Designing a minibinder against a CarD family regulator

The target was a CarD family transcriptional regulator from Gehongia tenuis, or possibly one domain of it. Its site combined an exposed beta strand with neighboring loops and helices.

Target sequence: MLPVGSKIAYPMYGAGIVEGVEEKEILGERRLYYILRFSIDDLQVMVPVTNEQKVGLRCICGEEELEEVLRLLQEPWEPVSDNWTHRYRENFERMKSGVLLDVARVYKELCGLDHKKSLSTGDRKMMGTAQRILVSEIALVKNIPLEDAEKVLSDAV

Starting binder, 66 residues: RKTEEEVFQELSPEQRRLIRPDPGSIEPPDPDVVLIRLIRNENPDGSDSYALKIFYNGRWYRAELN

Here is the predicted structure of the unmutated complex.
Amino acid sequence: MLPVGSKIAYPMYGAGIVEGVEEKEILGERRLYYILRFSIDDLQVMVPVTNEQKVGLRCICGEEELEEVLRLLQEPWEPVSDNWTHRYRENFERMKSGVLLDVARVYKELCGLDHKKSLSTGDRKMMGTAQRILVSEIALVKNIPLEDAEKVLSDAV
Amino acid sequence: RKTEEEVFQELSPEQRRLIRPDPGSIEPPDPDVVLIRLIRNENPDGSDSYALKIFYNGRWYRAELN
Repeated sequence: MLPVGSKIAYPMYGAGIVEGVEEKEILGERRLYYILRFSIDDLQVMVPVTNEQKVGLRCICGEEELEEVLRLLQEPWEPVSDNWTHRYRENFERMKSGVLLDVARVYKELCGLDHKKSLSTGDRKMMGTAQRILVSEIALVKNIPLEDAEKVLSDAV
Repeated sequence: RKTEEEVFQELSPEQRRLIRPDPGSIEPPDPDVVLIRLIRNENPDGSDSYALKIFYNGRWYRAELN
């Protein structure tokens, strides 16, 4: 069971903190819930403790993995497929995986496309989601304010 | 300051009556998870409007706060 104060990540929603573990009655059933806070989005999430693995909760990455992510973002941008539908589906699966390197690949790809031409509405929304996921985890891994994490990300890309 | 759950629990009967479905997620979360997000919008006159976006029992809802 994750202790209060644990720094965690939730696929699609980014990194947050366990604020509490509370018994709550929801839908007529009393269960024990993690109370999670994701500050970047003013979001509170309640996850049954028994569903921790099912929903894909993980501890935030270490400094070594974060350095790998930042290094990937700094690599030269490579051309992408013109097949928008296939690319969008692949990127969506990468986002759902909860793997930070995969989210970084999506973000890097979409930033490169945005530089060359206007993104579709779907791509721009996905780029924003990837940005918030990365910023939130950088902030918690480095223990810095969100504003500083935003700069770390923008400097790396 | 109040948590998003506390804001949700303190809704008036009128506010609760106005809660409406708000589908928007392509991939819904696990139906046993509850998500509550506070949304701020700036009105044309410069004031703020607030809403909650809520995922509960497998469905998204929206509750206007003012």

The structures and effects described here were computed, and no experiment has verified them.

In the starting complex, binder residues 34 to 38 paired as a strand with the target's Asp42 to Met46. The binder's first helix lay near the target's Lys24 and Arg37, while a long binder loop reached toward the target's Phe92 and Lys96. Each mutant was made from, and compared with, the working design, meaning the best so far.

The first mutant had aspartate in place of Glu5 and phenylalanine in place of Tyr56. Glu5 had formed a salt bridge with the target's Lys24, a backbone hydrogen bond to Gln44 and a contact with Met46, while Tyr56 had rested on the target's Ile26 and Leu27. The pair was predicted to bind more weakly. Both new residues kept those contacts, but binder Leu38 lost its backbone bond to the target's Asp42, suggesting a loosened strand end.

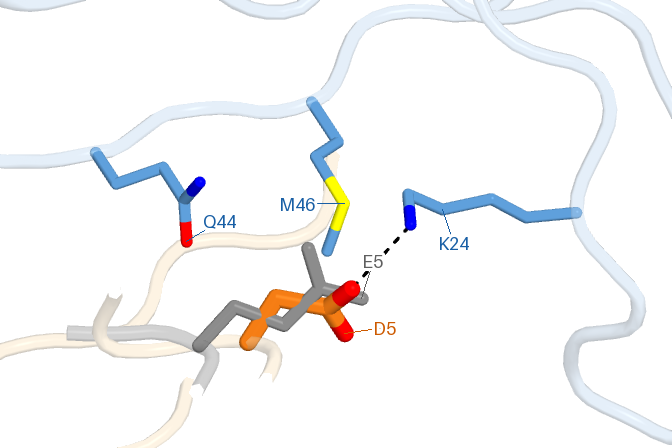
Aspartate in place of Glu5 near the target's Lys24, Gln44 and Met46, with the old side chain gray, the new one orange and target residues blue. Here and below, any dashes link polar atoms that lie close in one sampled model; the discussion ignores those that don't recur across predictions.

Next came valine in place of Glu27 and proline in place of Leu38. Glu27 had touched the target's Phe92 and paired with Lys96, and Leu38 had made the backbone bond to Asp42. Predicted binding was about the same, and the working design stayed. Val27 lay against the target's Met12 and Phe92, while Pro38, which has no backbone NH to donate, only grazed Asp42. Gains in the loop may have offset losses along the strand.

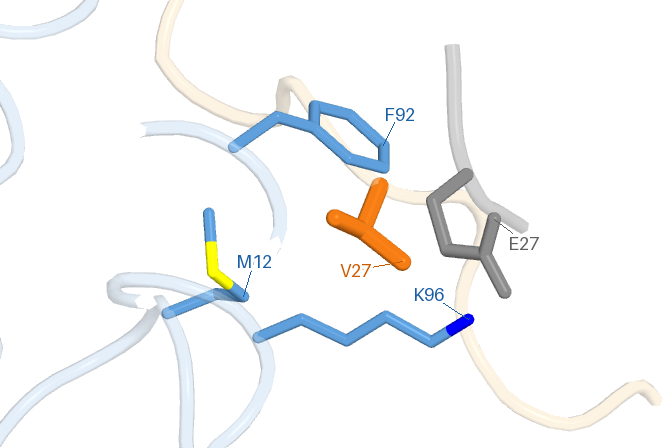
Valine in place of Glu27, with the target's Met12, Phe92 and Lys96.

Leucine in place of Val34 changed a strand residue that had nestled against the target's Ile26 and Met46 and bonded to the Met46 backbone. This mutant came out far behind in the prediction. No reliable bound arrangement emerged. Valine is compact and favors strands, so the longer leucine may have crowded a snug position.

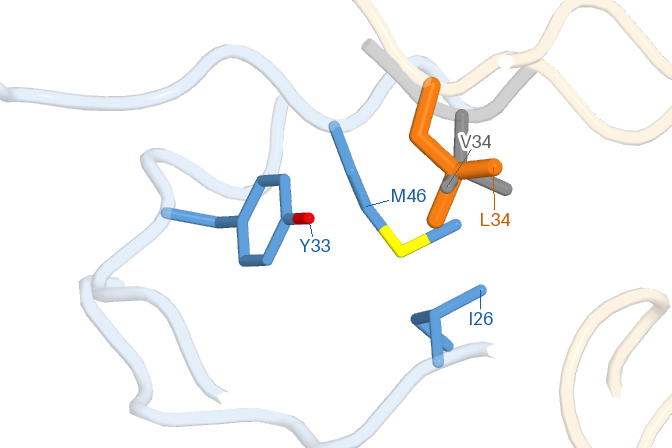
Leucine in place of Val34, with the target's Ile26, Tyr33 and Met46.

Arginine in place of Glu5 reversed the charge that had paired with the target's Lys24, not far from Glu22. The mutant was predicted to bind much more weakly, and its position on the target was uncertain. Trading an attraction to the lysine for a repulsion probably contributed.

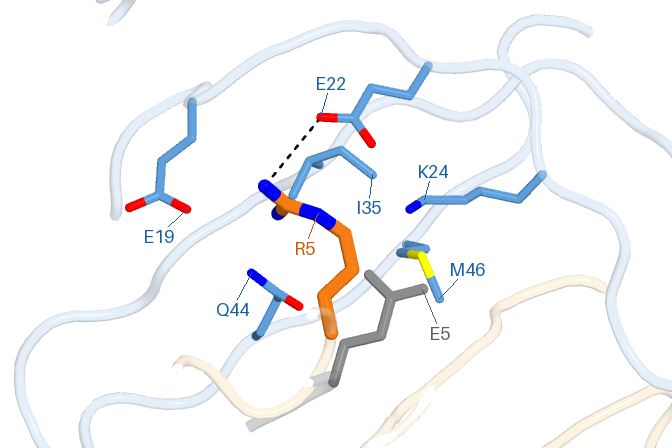
Arginine in place of Glu5, with the target's Glu19, Glu22, Lys24, Ile35, Gln44 and Met46.

Another mutant combined glutamine in place of Asp32 with leucine in place of Val33. Asp32 had engaged the target's Arg31, Pro48 and Asn51, and Val33 had touched Val47. The combination came out behind in the prediction. Leu33 shifted onto the target's Tyr10 and Val45, while neutral Gln32 made only glancing contacts. The lost salt bridge to Arg31 was a plausible cause, though either mutation could have mattered.

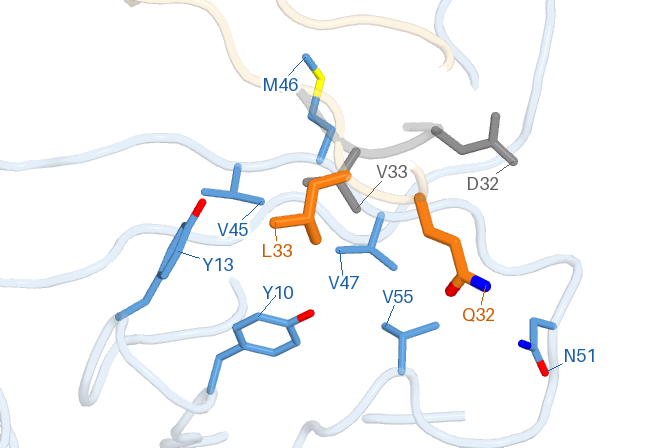
Glutamine in place of Asp32 and leucine in place of Val33, with the target's Tyr10, Tyr13, Val45, Met46, Val47, Asn51 and Val55.

Valine in place of Leu38 altered the strand's end, where the backbone had bonded to the target's Asp42. Much weaker binding was predicted. Val38 held no lasting contact, and binder Arg1 and Glu5 lost their links to the target's Asp42 and Gln44. The earlier proline mutant had also lost the backbone bond without a net cost, so that loss alone did not explain the result.

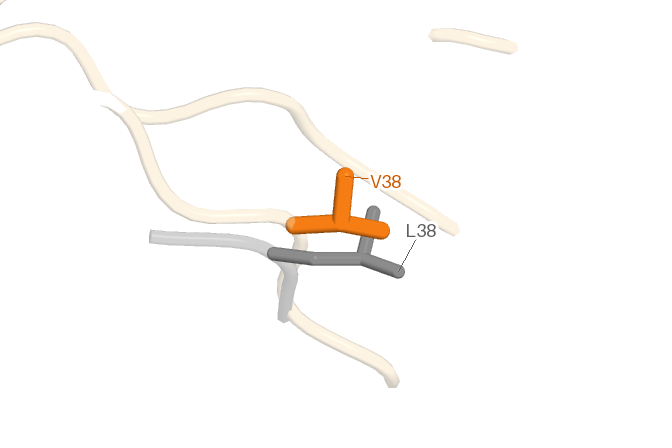
Valine in place of Leu38, with the old binder overlaid on the new pose and no target residue near enough to draw.

Serine in place of Arg1 removed a side chain that had formed a salt bridge with the target's Asp42, close to the like-charged target Arg37. The prediction put this mutant behind. Ser1 found no steady partner, and the binder's loop slipped off the target's Phe92. The salt bridge may have helped position this version of the binder.

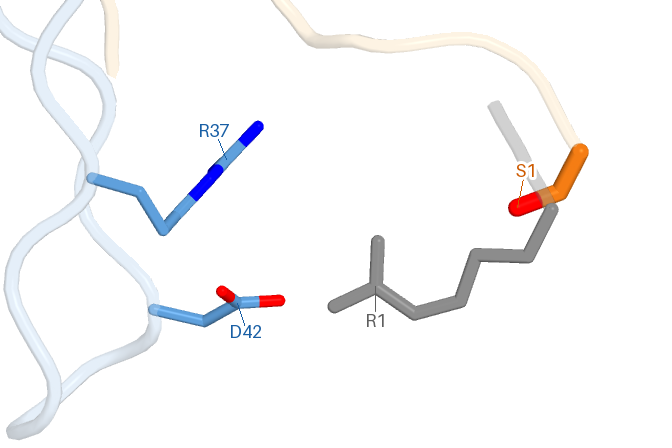
Serine in place of Arg1, with the target's Arg37 and Asp42.

Proline in place of Glu4 was tried together with leucine in place of Tyr56. Glu4 had paired with the target's Arg37 but sat near the negative Asp42, and Tyr56 had covered the target's Ile26 and Leu27. This mutant was predicted to bind more tightly and became the working design. Pro4 settled against the target's Gln44, binder Thr3 gained a hydrogen bond to it, and binder Leu38 packed against Asp42, although Arg1 lost its salt bridge. Leu56 only brushed the target's Ile26. Proline suits the start of a helix and may have seated it better, but neither mutation was tested alone.

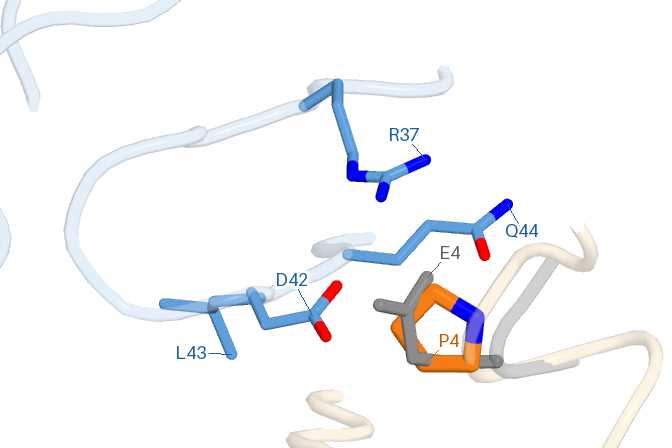
Proline in place of Glu4, with the target's Arg37, Asp42, Leu43 and Gln44.

Aspartate in place of Gly24 added a side chain at a loop position that had made no steady target contact. It came out ahead in the prediction and was carried forward with Pro4 and Leu56. Asp24 formed a salt bridge with the target's Lys125, and binder Ser25 hydrogen-bonded to the same lysine. Binder Ile26 and Pro28 now rested on the target's Met12 and Tyr13, while Glu27 left Phe92 and Lys96. The new charge pair probably anchored the loop in a more favorable position.

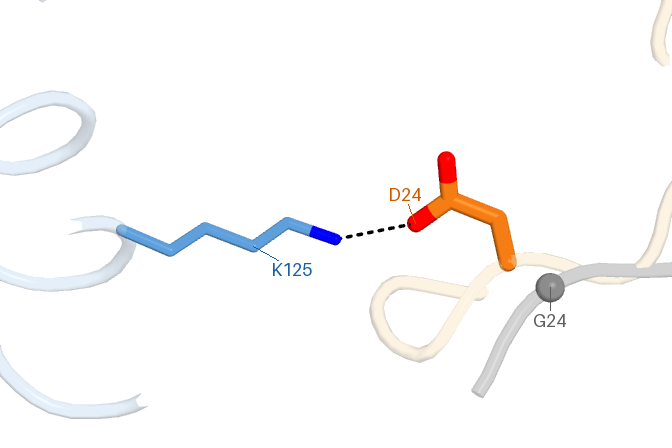
Aspartate in place of Gly24, with the target's Lys125.

The following mutant carried arginine in place of Pro4 and methionine in place of Leu38. Pro4 had leaned on the target's Gln44, and Leu38 had held Asp42 through packing and a backbone bond. Together they fell far behind in the prediction. Arg4 paired with Asp42 but approached the target's positive Arg37, and Met38 scarcely reached Asp42. Binder Asp24 and Ser25 also let go of the target's Lys125, so the cost may have been spread across the interface.

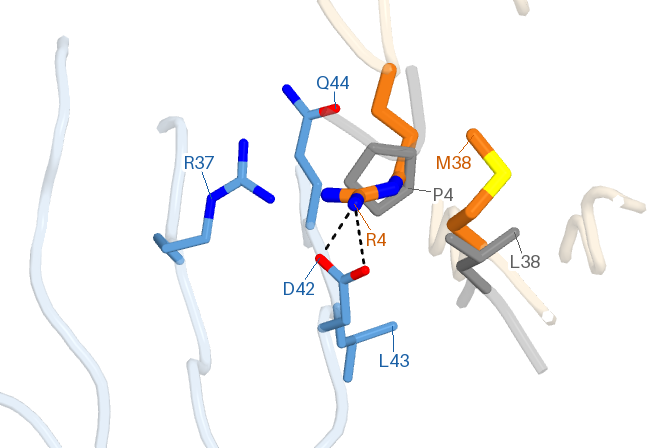
Arginine in place of Pro4 and methionine in place of Leu38, with the target's Arg37, Asp42, Leu43 and Gln44.

Glutamate in place of Pro4 came with aspartate in place of Glu5. Both old residues had contacted the target's Gln44, and Glu5 had also reached Lys24 and Met46. The mutant was predicted to bind more weakly. Glu4 regained its salt bridge to the target's Arg37 and Asp5 kept its partners, but binder Thr3 lost its bond to Gln44. A restored salt bridge was evidently not enough, perhaps because the helix sat less well.

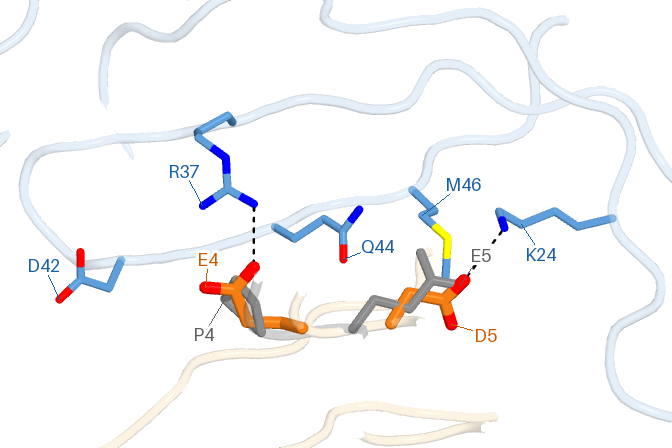
Glutamate in place of Pro4 and aspartate in place of Glu5, with the target's Lys24, Arg37, Asp42, Gln44 and Met46.

Asparagine in place of Ile36 put a polar group in mid-strand, where the old residue had bonded to the target's Gln44 backbone to backbone. Predicted binding was much weaker. That bond survived, but the binder's loop lost its contacts with the target's Met12 and Tyr13. Asparagine is a poor strand former and may have unsettled the binder's own structure.

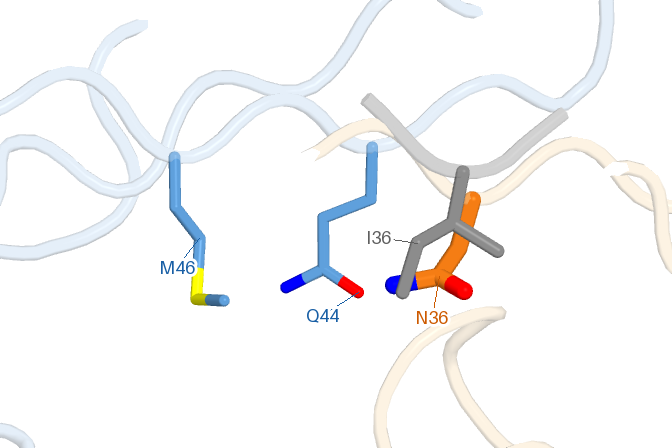
Asparagine in place of Ile36, with the target's Gln44 and Met46.

Valine in place of Ile36 trimmed one carbon from the same partner of the target's Gln44. This mutant came out behind in the prediction, though by less than asparagine. The backbone bond remained, and binder Arg37 stopped packing against the target's Asp41. Since valine suits strands well, the loss of hydrophobic bulk was the likelier cause.

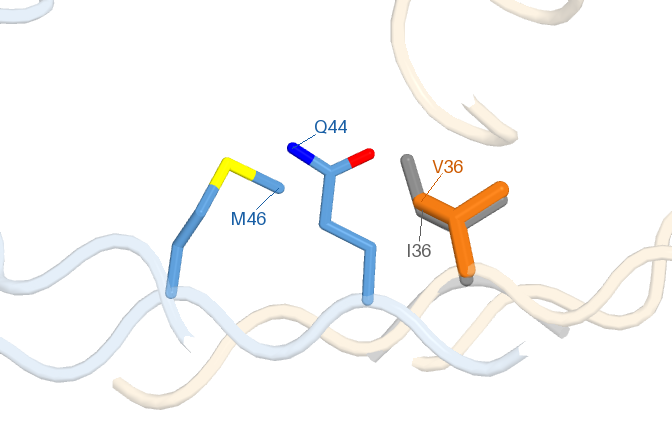
Valine in place of Ile36, with the target's Gln44 and Met46.

Arginine in place of Glu5 was then paired with histidine in place of Arg37. Glu5 had formed the salt bridge to the target's Lys24, and binder Arg37 had formed a salt bridge and a hydrogen bond with the target's Asp41. Weaker binding was predicted. Arg5 found the target's Glu22 this time but still lay near Lys24, and His37 touched Asp41 and Leu43 without either polar link. Both mutations gave up a charge pair, so either could have been responsible.

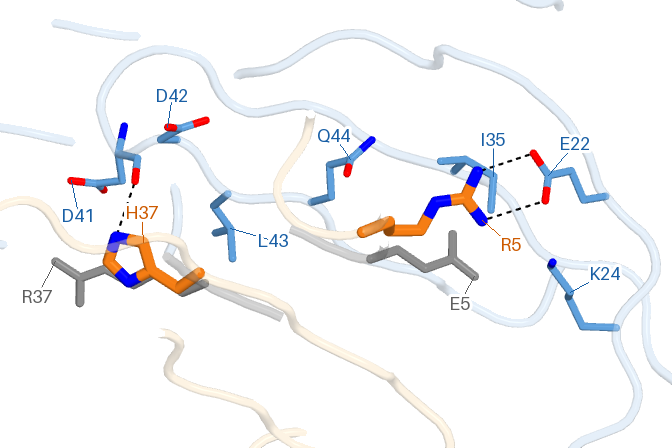
Arginine in place of Glu5 and histidine in place of Arg37, with the target's Glu22, Lys24, Ile35, Asp41, Asp42, Leu43 and Gln44.

Serine in place of Asp24 and glutamate in place of Asp32 changed the partners of the target's Lys125 and Arg31, respectively. In the prediction, the mutant came out behind. Glu32 kept the salt bridge and traded contact with the target's Pro48 for a hydrogen bond to Asn51. Ser24 held nothing steadily, and binder Glu27 returned to the target's Phe92 and Lys96. This fitted the idea that Asp24 anchored the loop, although Glu32 may have shared the cost.

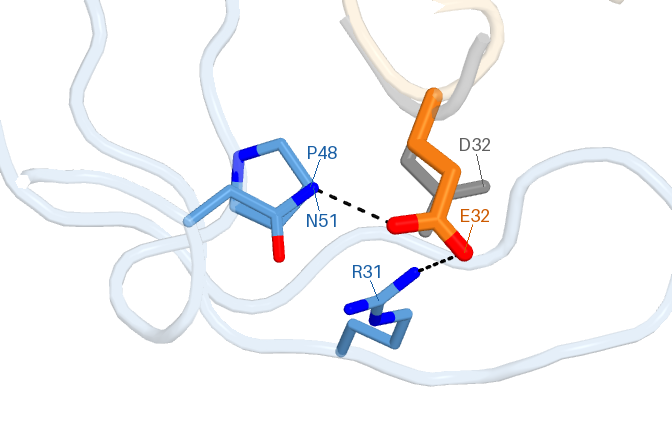
Glutamate in place of Asp32, with the target's Arg31, Pro48 and Asn51.

Leucine in place of Ile36 accompanied alanine in place of Asn57. Ile36 had bonded to the backbone of the target's Gln44, and Asn57 had rested on the target's Leu27. Predicted binding was essentially unchanged, so neither mutation was kept. Leu36 preserved the bond, while Ala57 hardly touched Leu27. Leucine matches isoleucine in size and hydrophobicity, which probably let it stand in.

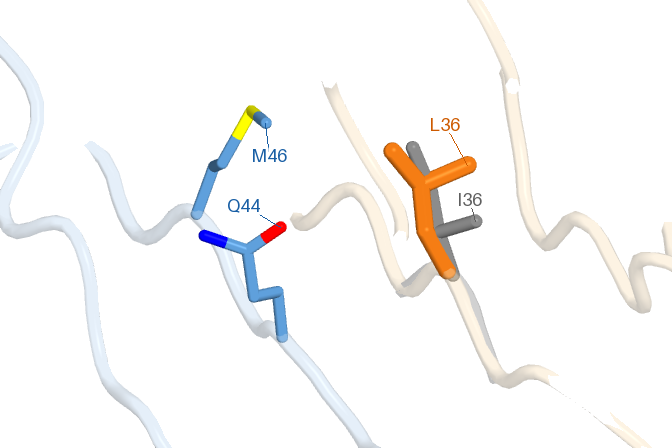
Leucine in place of Ile36, with the target's Gln44 and Met46.

Threonine in place of Ile36 kept a branched side chain opposite the target's Gln44 but made it smaller and polar. The mutant was predicted to bind far more weakly. The backbone bond persisted, while binder Thr3, Glu5 and Ser25 lost contacts with the target's Gln44, Met46 and Lys125, respectively. Threonine is shaped much like valine yet fared worse, suggesting that polarity added to the cost of lost bulk.

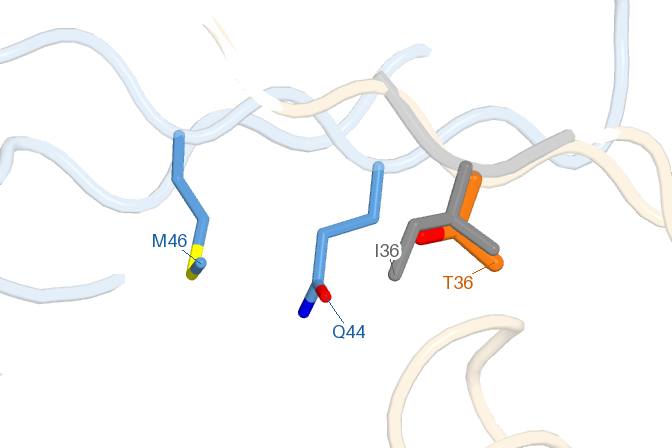
Threonine in place of Ile36, with the target's Gln44 and Met46.

The best design overall had proline in place of Glu4, aspartate in place of Gly24 and leucine in place of Tyr56. It was predicted to bind much more tightly than the start, with a confidently modelled interface.

Final sequence: RKTPEEVFQELSPEQRRLIRPDPDSIEPPDPDVVLIRLIRNENPDGSDSYALKIFLNGRWYRAELN

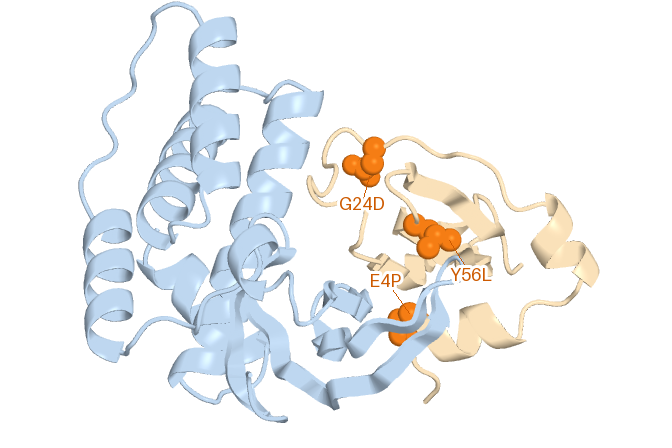
The whole final complex, with the target pale blue, the binder pale orange and side chains that differ from the start as orange spheres.

For this target, the predictions favored a binder strand paired with the target's Asp42 to Met46. That strand did best with compact valine at 34, a large hydrophobic residue at 36 and leucine at 38. Binder Leu35, never varied, covered the target's Tyr13, Leu43 and Val45.

Around the strand, the predictions favored complementary charges: binder Glu5, Asp24 and Asp32 facing the target's Lys24, Lys125 and Arg31, and binder Arg37 facing the target's Asp41. Binder Asp30, also unvaried, paired with the target's Lys54. Proline at 4, beside the target's Gln44, was favored in company with leucine at 56. The mutations to avoid were leucine at 34, smaller or polar residues at 36, valine at 38 and a positive charge at 5. Designs that gave up the acid at 24 or 32 also fell behind in the prediction, though neither loss was tested alone.